# Reshaping a nanobody against a YCII-related protein

The target is a YCII-related domain-containing protein from Solirubrobacterales, possibly just one domain of it. Its site consists mainly of a helical stretch and the adjoining loop.

Target sequence: MPSFLFSFRAPRDYAPTADTRADWNGFFQGLSPHLEDIGNPIFSRQSVGETGGATVLGGYTLINAGSLEEARELAAGCPLVTRGGGVEIGEITPLSEMPGATRAGSQTTTA

Starting nanobody: DVQLQASGGGSVQAGGSLRLSCVASQNVSRFILIGWYRQVPGSQRERVALIFKDDITYAGSVEGRFTISRDNAKNSIYLQMNNLKPEDSAVYYCRAVSNRGYWGQGTQVTVSS

Numbering is sequential along each chain, with no antibody scheme. The target's helix presents Asn25, Phe28, Gln29, Ser32 and Pro33, and its loop runs from Leu35 to Asn40. Every structure and outcome here is a computer prediction, with no binding measured. All swaps are in the nanobody, and each candidate is built from and compared with the baseline, the best design so far.

## Valine 97 to isoleucine, glycine 101 to lysine

Would these CDR3 swaps improve on the baseline? No, a large setback is predicted. Val97 rests against target Leu35 and Ile38, and Gly101 makes a backbone hydrogen bond with target Glu36, but the candidate has no reliable placement. Either larger side chain might crowd the loop.

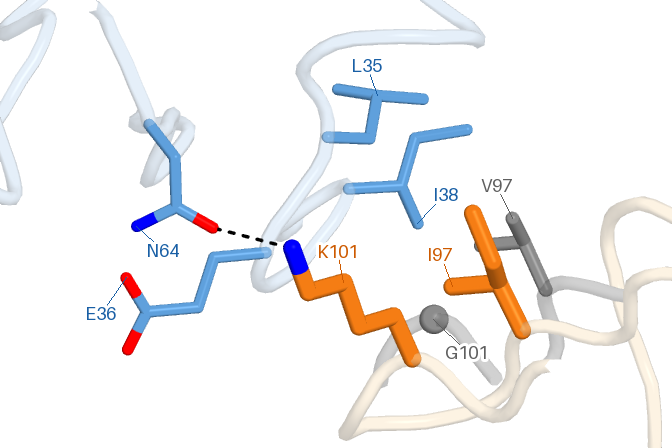
Glycine 101 to lysine and valine 97 to isoleucine, with old side chains gray, new ones orange, and target Leu35, Glu36, Ile38 and Asn64 blue. Throughout, dashed lines are the polar contacts of just the one model drawn; a bond that most other predictions lack is treated as absent in the text.

## Leucine 33 to threonine, serine 98 to glycine

Does this pair compromise binding? Yes, severely, in the prediction. Leu33 in CDR1 leans on target Ser32, while Ser98 in CDR3 grazes target Ile38. The candidate finds no convincing fit, perhaps through lost packing or a looser CDR3.

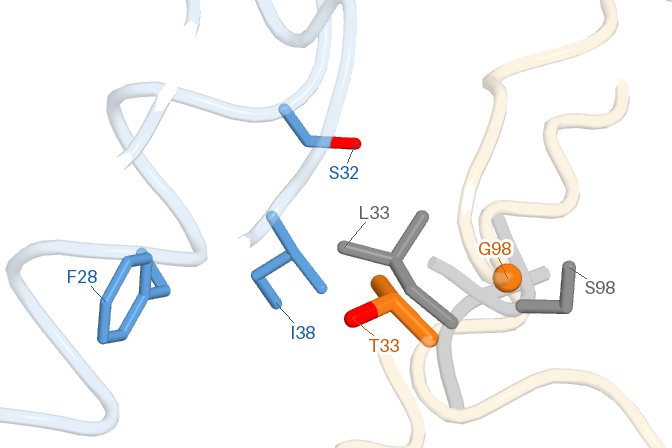
Leucine 33 to threonine and serine 98 to glycine, with target Phe28, Ser32 and Ile38.

## Asparagine 99 to glutamine

True or false: this CDR3 swap strengthens binding? True, predicted binding improves. Gln99 keeps asparagine's hydrogen bonds to target Asp37 and the backbone of Ile38 and Gly39. It also bonds to target Asn40 and packs against Asp37, so the longer amide seems to reach this polar patch better. This becomes the baseline.

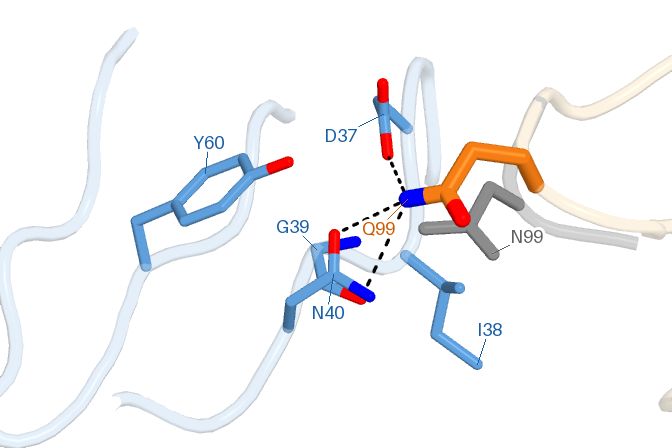
Asparagine 99 to glutamine, with target Asp37, Ile38, Gly39, Asn40 and Tyr60.

## Arginine 100 to leucine

Would Leu100 give us a better hit? No, it is a major computed setback. Arg100 in CDR3 only brushes target Glu36 and Asp37, yet the candidate lacks a dependable binding mode. Positive charge may attract these acids even without close contact.

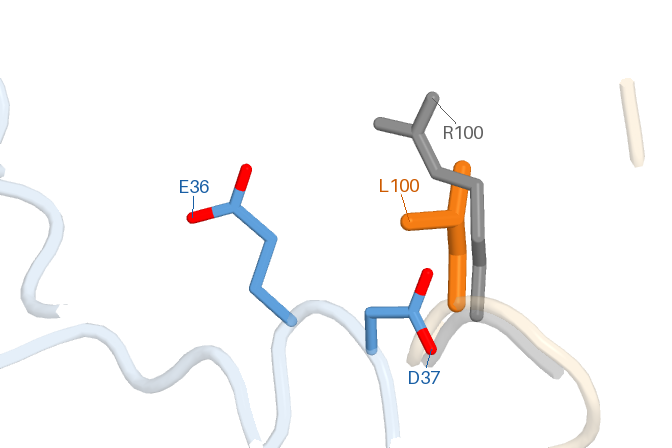
Arginine 100 to leucine, laid onto the earlier design's pose beside target Glu36 and Asp37.

## Arginine 95 to tyrosine

Does Tyr95 compromise binding? Yes, predicted binding weakens. Arg95 in CDR3 hydrogen-bonds to the backbone of target Ser32 and Leu35. Tyrosine bonds to and presses against Ser32 but misses Leu35. A flexible, positive donor probably suits the backbone oxygens at the helix's end better.

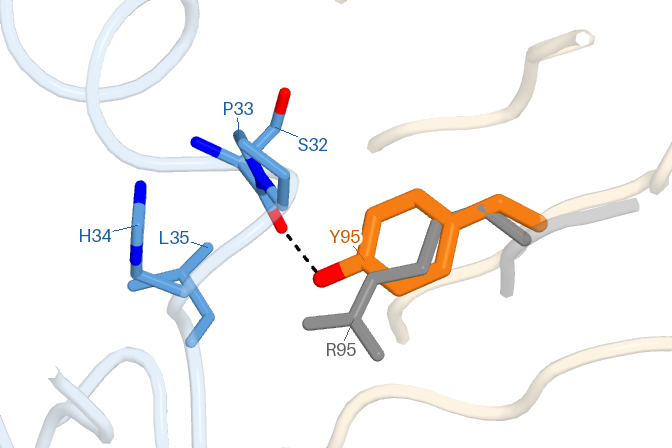
Arginine 95 to tyrosine, with target Ser32, Pro33, His34 and Leu35.

## Phenylalanine 52 to leucine, serine 98 to isoleucine

True or false: these swaps strengthen binding? False; modelled binding gets much weaker. Phe52 in CDR2 lies against target Asn25, Phe28, Gln29 and Ile38, and Ser98 skirts Ile38. With the ring gone and bulk added to CDR3, no trustworthy arrangement emerges.

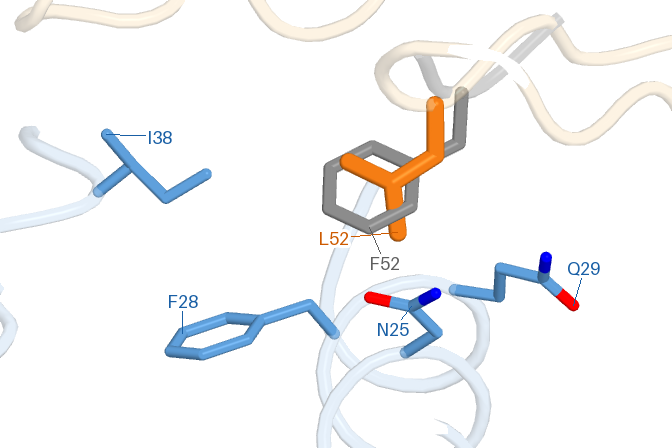
Phenylalanine 52 to leucine, with target Asn25, Phe28, Gln29 and Ile38.

## Threonine 57 to asparagine

Would Asn57 improve on the baseline? No, the prediction is a lateral change. This CDR2 position goes from grazing target Gln29 to hydrogen-bonding with it. The new bond may merely replace one with water, and the baseline keeps Thr57.

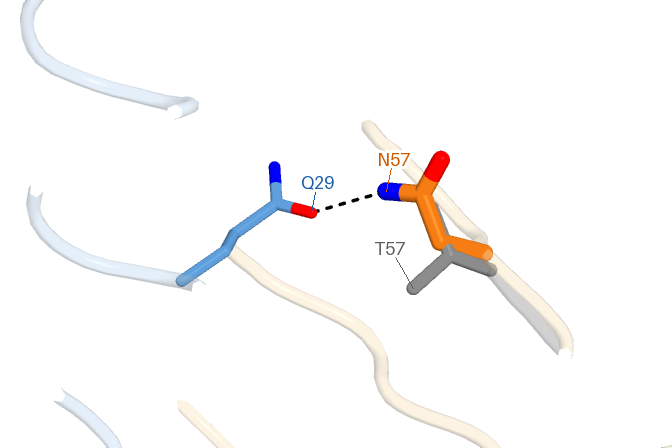
Threonine 57 to asparagine, with target Gln29.

## Leucine 33 to proline

Does Pro33 compromise binding? Yes, the predicted loss is large. Leu33 packs against target Ser32, whereas the proline candidate cannot be placed confidently. Proline shortens the side chain and constrains the backbone, and either could disturb CDR1.

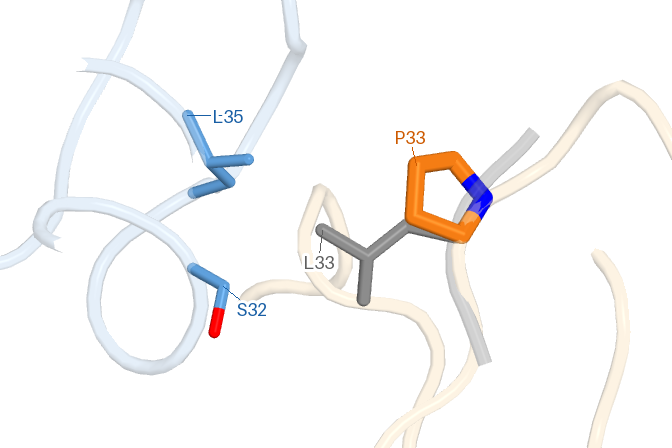
Leucine 33 to proline, laid onto the earlier design's pose beside target Ser32 and Leu35.

## Phenylalanine 52 to leucine

True or false: Leu52 alone strengthens binding? False; computed binding gets weaker. Leucine retains target Asn25 and Gln29 but loses Phe28 and Ile38, the hydrophobic part of the patch. The earlier pair fares far worse, suggesting that Ile98 adds harm alongside Leu52.

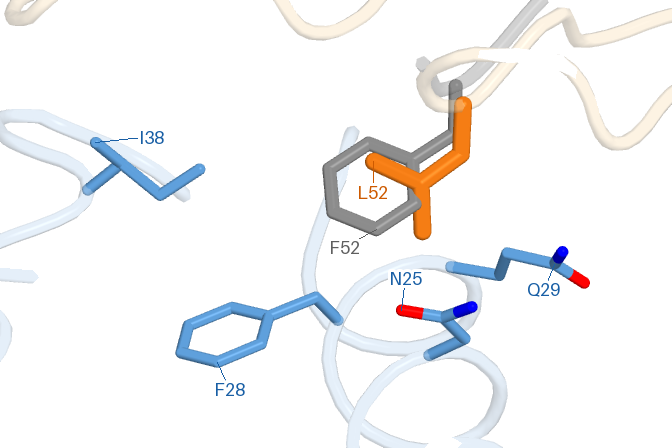
Phenylalanine 52 to leucine, with target Asn25, Phe28, Gln29 and Ile38.

## Leucine 50 to glycine, arginine 95 to glutamate

Would this pair make a better hit? No, a steep decline is predicted. Gly50 in CDR2 gives up most of leucine's contact with target Gln29. Glu95 bonds to and rests on target Ser32, but arginine's backbone bonds vanish, as expected for a carboxylate that cannot donate them.

Nanobody Gly101 also loses its bond to target Glu36. New packing, by nanobody Leu33 against target Phe28 and Gln29 and nanobody Asp55 against target Asn25, does not compensate.

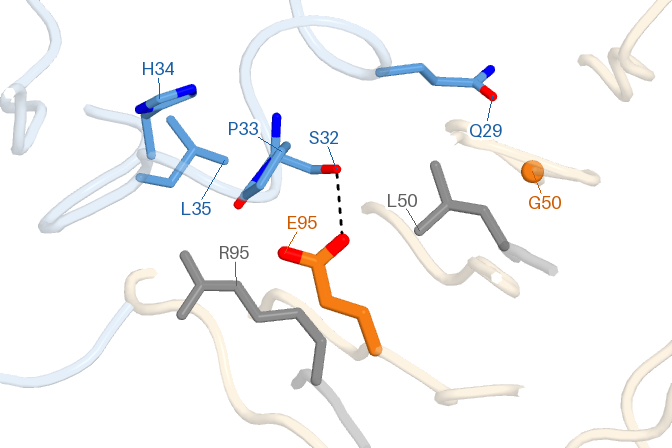
Arginine 95 to glutamate and leucine 50 to glycine, with target Gln29, Ser32, Pro33, His34 and Leu35.

## Phenylalanine 52 to histidine, valine 97 to leucine

Do these swaps compromise binding? Yes, heavily, according to the model. Both original residues contact target Ile38, and the candidate has no credible docking position. A more polar ring or a longer neighbor could spoil that hydrophobic fit.

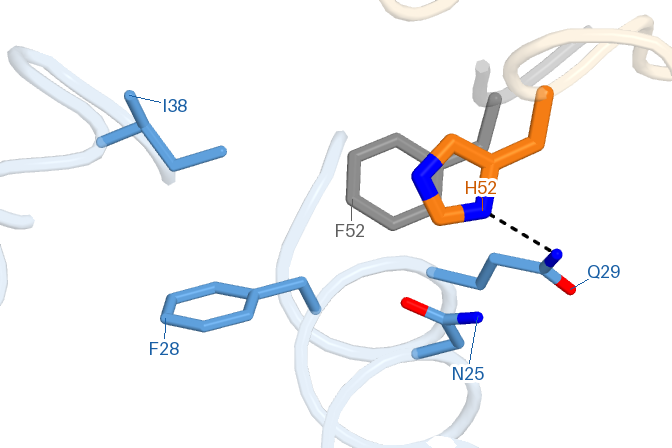
Phenylalanine 52 to histidine, with target Asn25, Phe28, Gln29 and Ile38.

## Aspartate 55 to arginine

True or false: Arg55 strengthens binding? False; predicted binding falls sharply. In this baseline, Asp55 in CDR2 only skims target Asn25 and Gln29, and arginine makes no lasting contact. So small a contact change does not explain the drop.

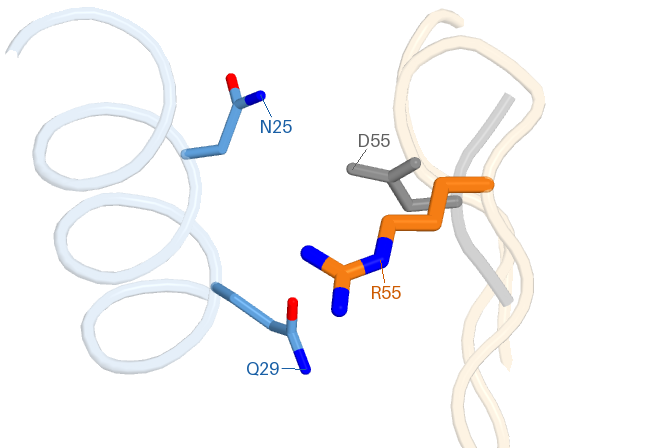
Aspartate 55 to arginine, with target Asn25 and Gln29.

## Leucine 33 to arginine, glutamine 99 to aspartate

Would this candidate improve on the baseline? No, it is a large predicted setback. No reliable complex forms to preserve Leu33's contact with target Ser32 or Gln99's hydrogen bonds. Asp99 might repel target Asp37, though Arg33 could equally be responsible.

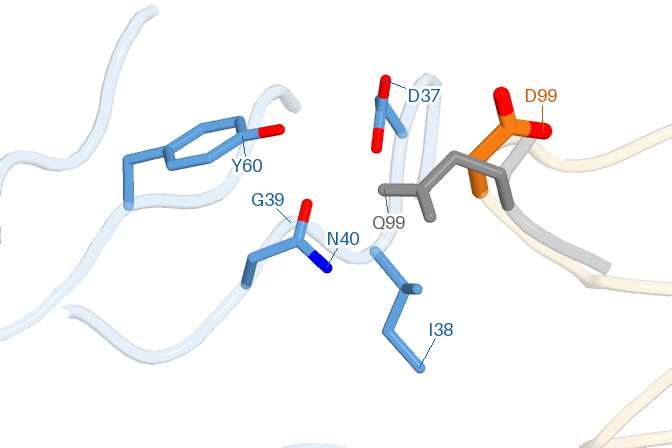
Glutamine 99 to aspartate, laid onto the earlier design's pose beside target Asp37, Ile38, Gly39, Asn40 and Tyr60.

## Leucine 50 to threonine, threonine 57 to aspartate

Do these CDR2 swaps compromise binding? They don't; they strengthen it in the prediction. Thr50 keeps leucine's packing against target Gln29 and adds a hydrogen bond, plausibly a better match for that amide. Asp57, like threonine, only brushes Gln29, and nanobody Gly101 loses its bond to target Glu36. Neither swap is tested alone, so they share the credit and both enter the baseline.

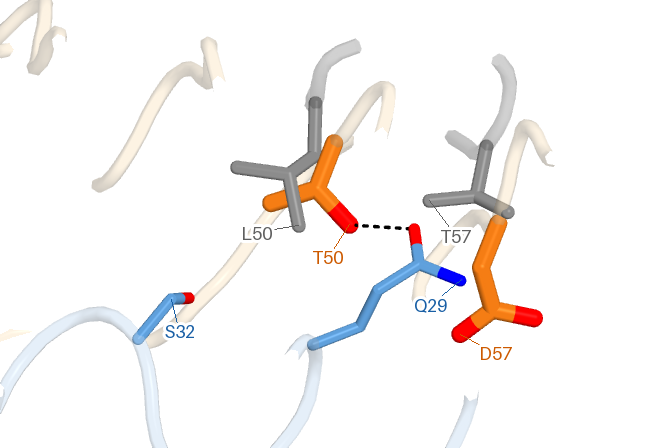
Leucine 50 to threonine and threonine 57 to aspartate, with target Gln29 and Ser32.

## Isoleucine 32 to alanine

True or false: this CDR1 swap strengthens binding? False; modelled binding weakens. Both side chains make only glancing contact with target Ile38, so the contacts offer no explanation. Isoleucine may support the nanobody's own loops.

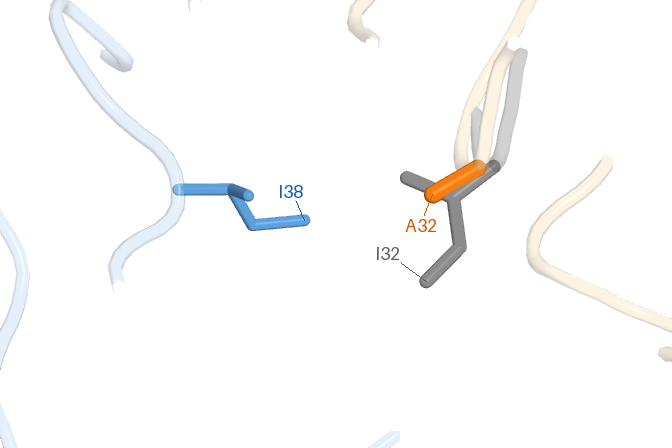
Isoleucine 32 to alanine, with target Ile38.

## Phenylalanine 52 to tyrosine, aspartate 55 to glutamine

Would this pair give us a better hit? No, a setback is predicted. Tyr52 keeps target Asn25, Phe28 and Gln29 but loses Ile38. In the current baseline Asp55 bonds to and packs against Asn25, and Gln55 does likewise. The added hydroxyl or the lost charge could be the cost.

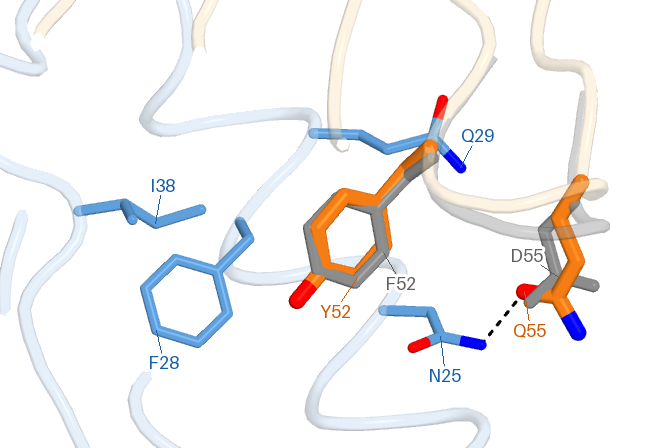
Phenylalanine 52 to tyrosine and aspartate 55 to glutamine, with target Asn25, Phe28, Gln29 and Ile38.

## Phenylalanine 52 to valine, arginine 95 to lysine

Do these swaps compromise binding? No, predicted binding is intact, with no clear gain. Val52 loses target Ile38 but holds Asn25, Phe28 and Gln29. Lys95 preserves the backbone bonds to target Ser32 and Leu35 and adds packing against Leu35.

Elsewhere, nanobody Tyr37 gains packing against target Ser32, nanobody Asp55 a backbone bond to target Gln29, and nanobody Gly101 its former bond to target Glu36. These gains may offset the missing ring. The baseline stays.

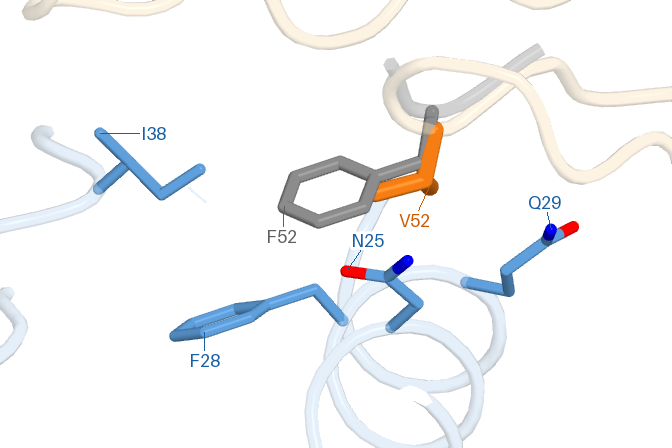
Phenylalanine 52 to valine, with target Asn25, Phe28, Gln29 and Ile38.

## Aspartate 55 to glutamine, glutamine 99 to threonine

True or false: this pair strengthens binding? False; computed binding is far weaker. The candidate has no convincing placement, leaving the baseline's bonds to target Asn25 and the loop unaccounted for. Gln55 still permits docking when paired with Tyr52, so suspicion falls on the short Thr99, without isolating it.

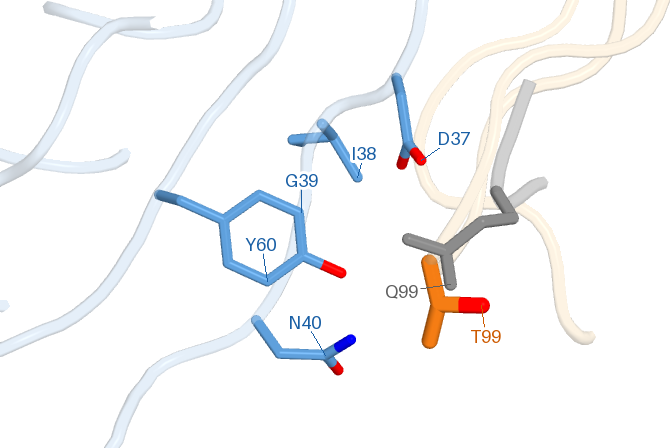
Glutamine 99 to threonine, with target Asp37, Ile38, Gly39, Asn40 and Tyr60.

## Arginine 30 to serine

Would Ser30 improve on the baseline? No, the predicted change is lateral. Neither side chain at this CDR1 position keeps contact with the target. Nanobody Gly101 regains its bond to target Glu36 without evident benefit, and the baseline keeps Arg30.

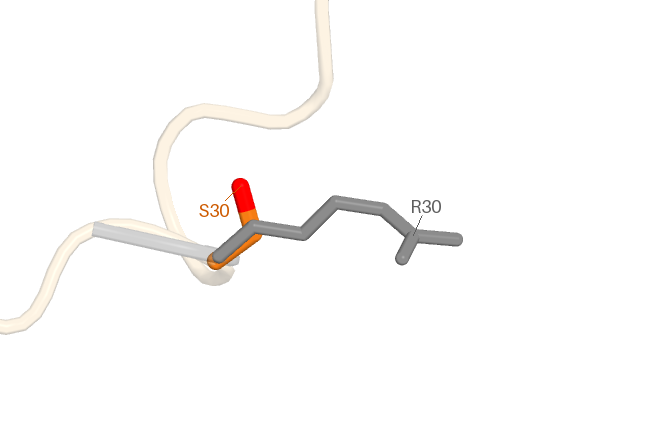
Arginine 30 to serine, with no target residue close enough to draw.

## What the target wants

The best design carries asparagine 99 to glutamine, leucine 50 to threonine and threonine 57 to aspartate. It is predicted to bind far better than the start, with a confidently modelled interface.

Final nanobody: DVQLQASGGGSVQAGGSLRLSCVASQNVSRFILIGWYRQVPGSQRERVATIFKDDIDYAGSVEGRFTISRDNAKNSIYLQMNNLKPEDSAVYYCRAVSQRGYWGQGTQVTVSS

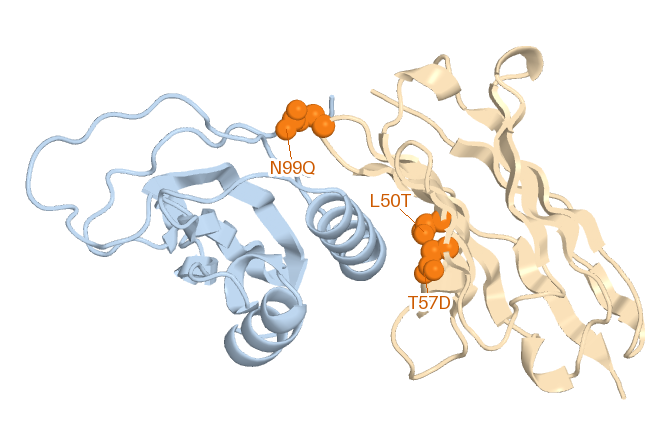
The whole final complex, with the target pale blue, the nanobody pale orange and changed side chains as orange spheres.

Along the target's loop, the predictions favor a long, neutral amide at nanobody position 99, reaching Asp37 through Asn40, and a flexible, positive donor at 95 for the backbone of Ser32 and Leu35. They also favor keeping nanobody Arg100 near the loop's acids and Val97 against Leu35 and Ile38.

Along the helix, they favor nanobody Thr50, paired with Asp57, facing Gln29, and Asp55 beside Asn25. Position 52 prefers a nonpolar side chain that reaches target Phe28: phenylalanine does, and valine holds level when paired with Lys95. Nanobody Leu33 and the untested framework residues Tyr37 and Trp103 cover target Ser32 and Pro33.

The predictions argue against proline at 33, arginine at 55, tyrosine at 95, and leucine at 52 or 100. They also discourage trimming nanobody Ile32, since even residues with little target contact can matter. Shortening Gln99 or enlarging positions 97, 98 and 101 looks risky, though that evidence comes from paired swaps.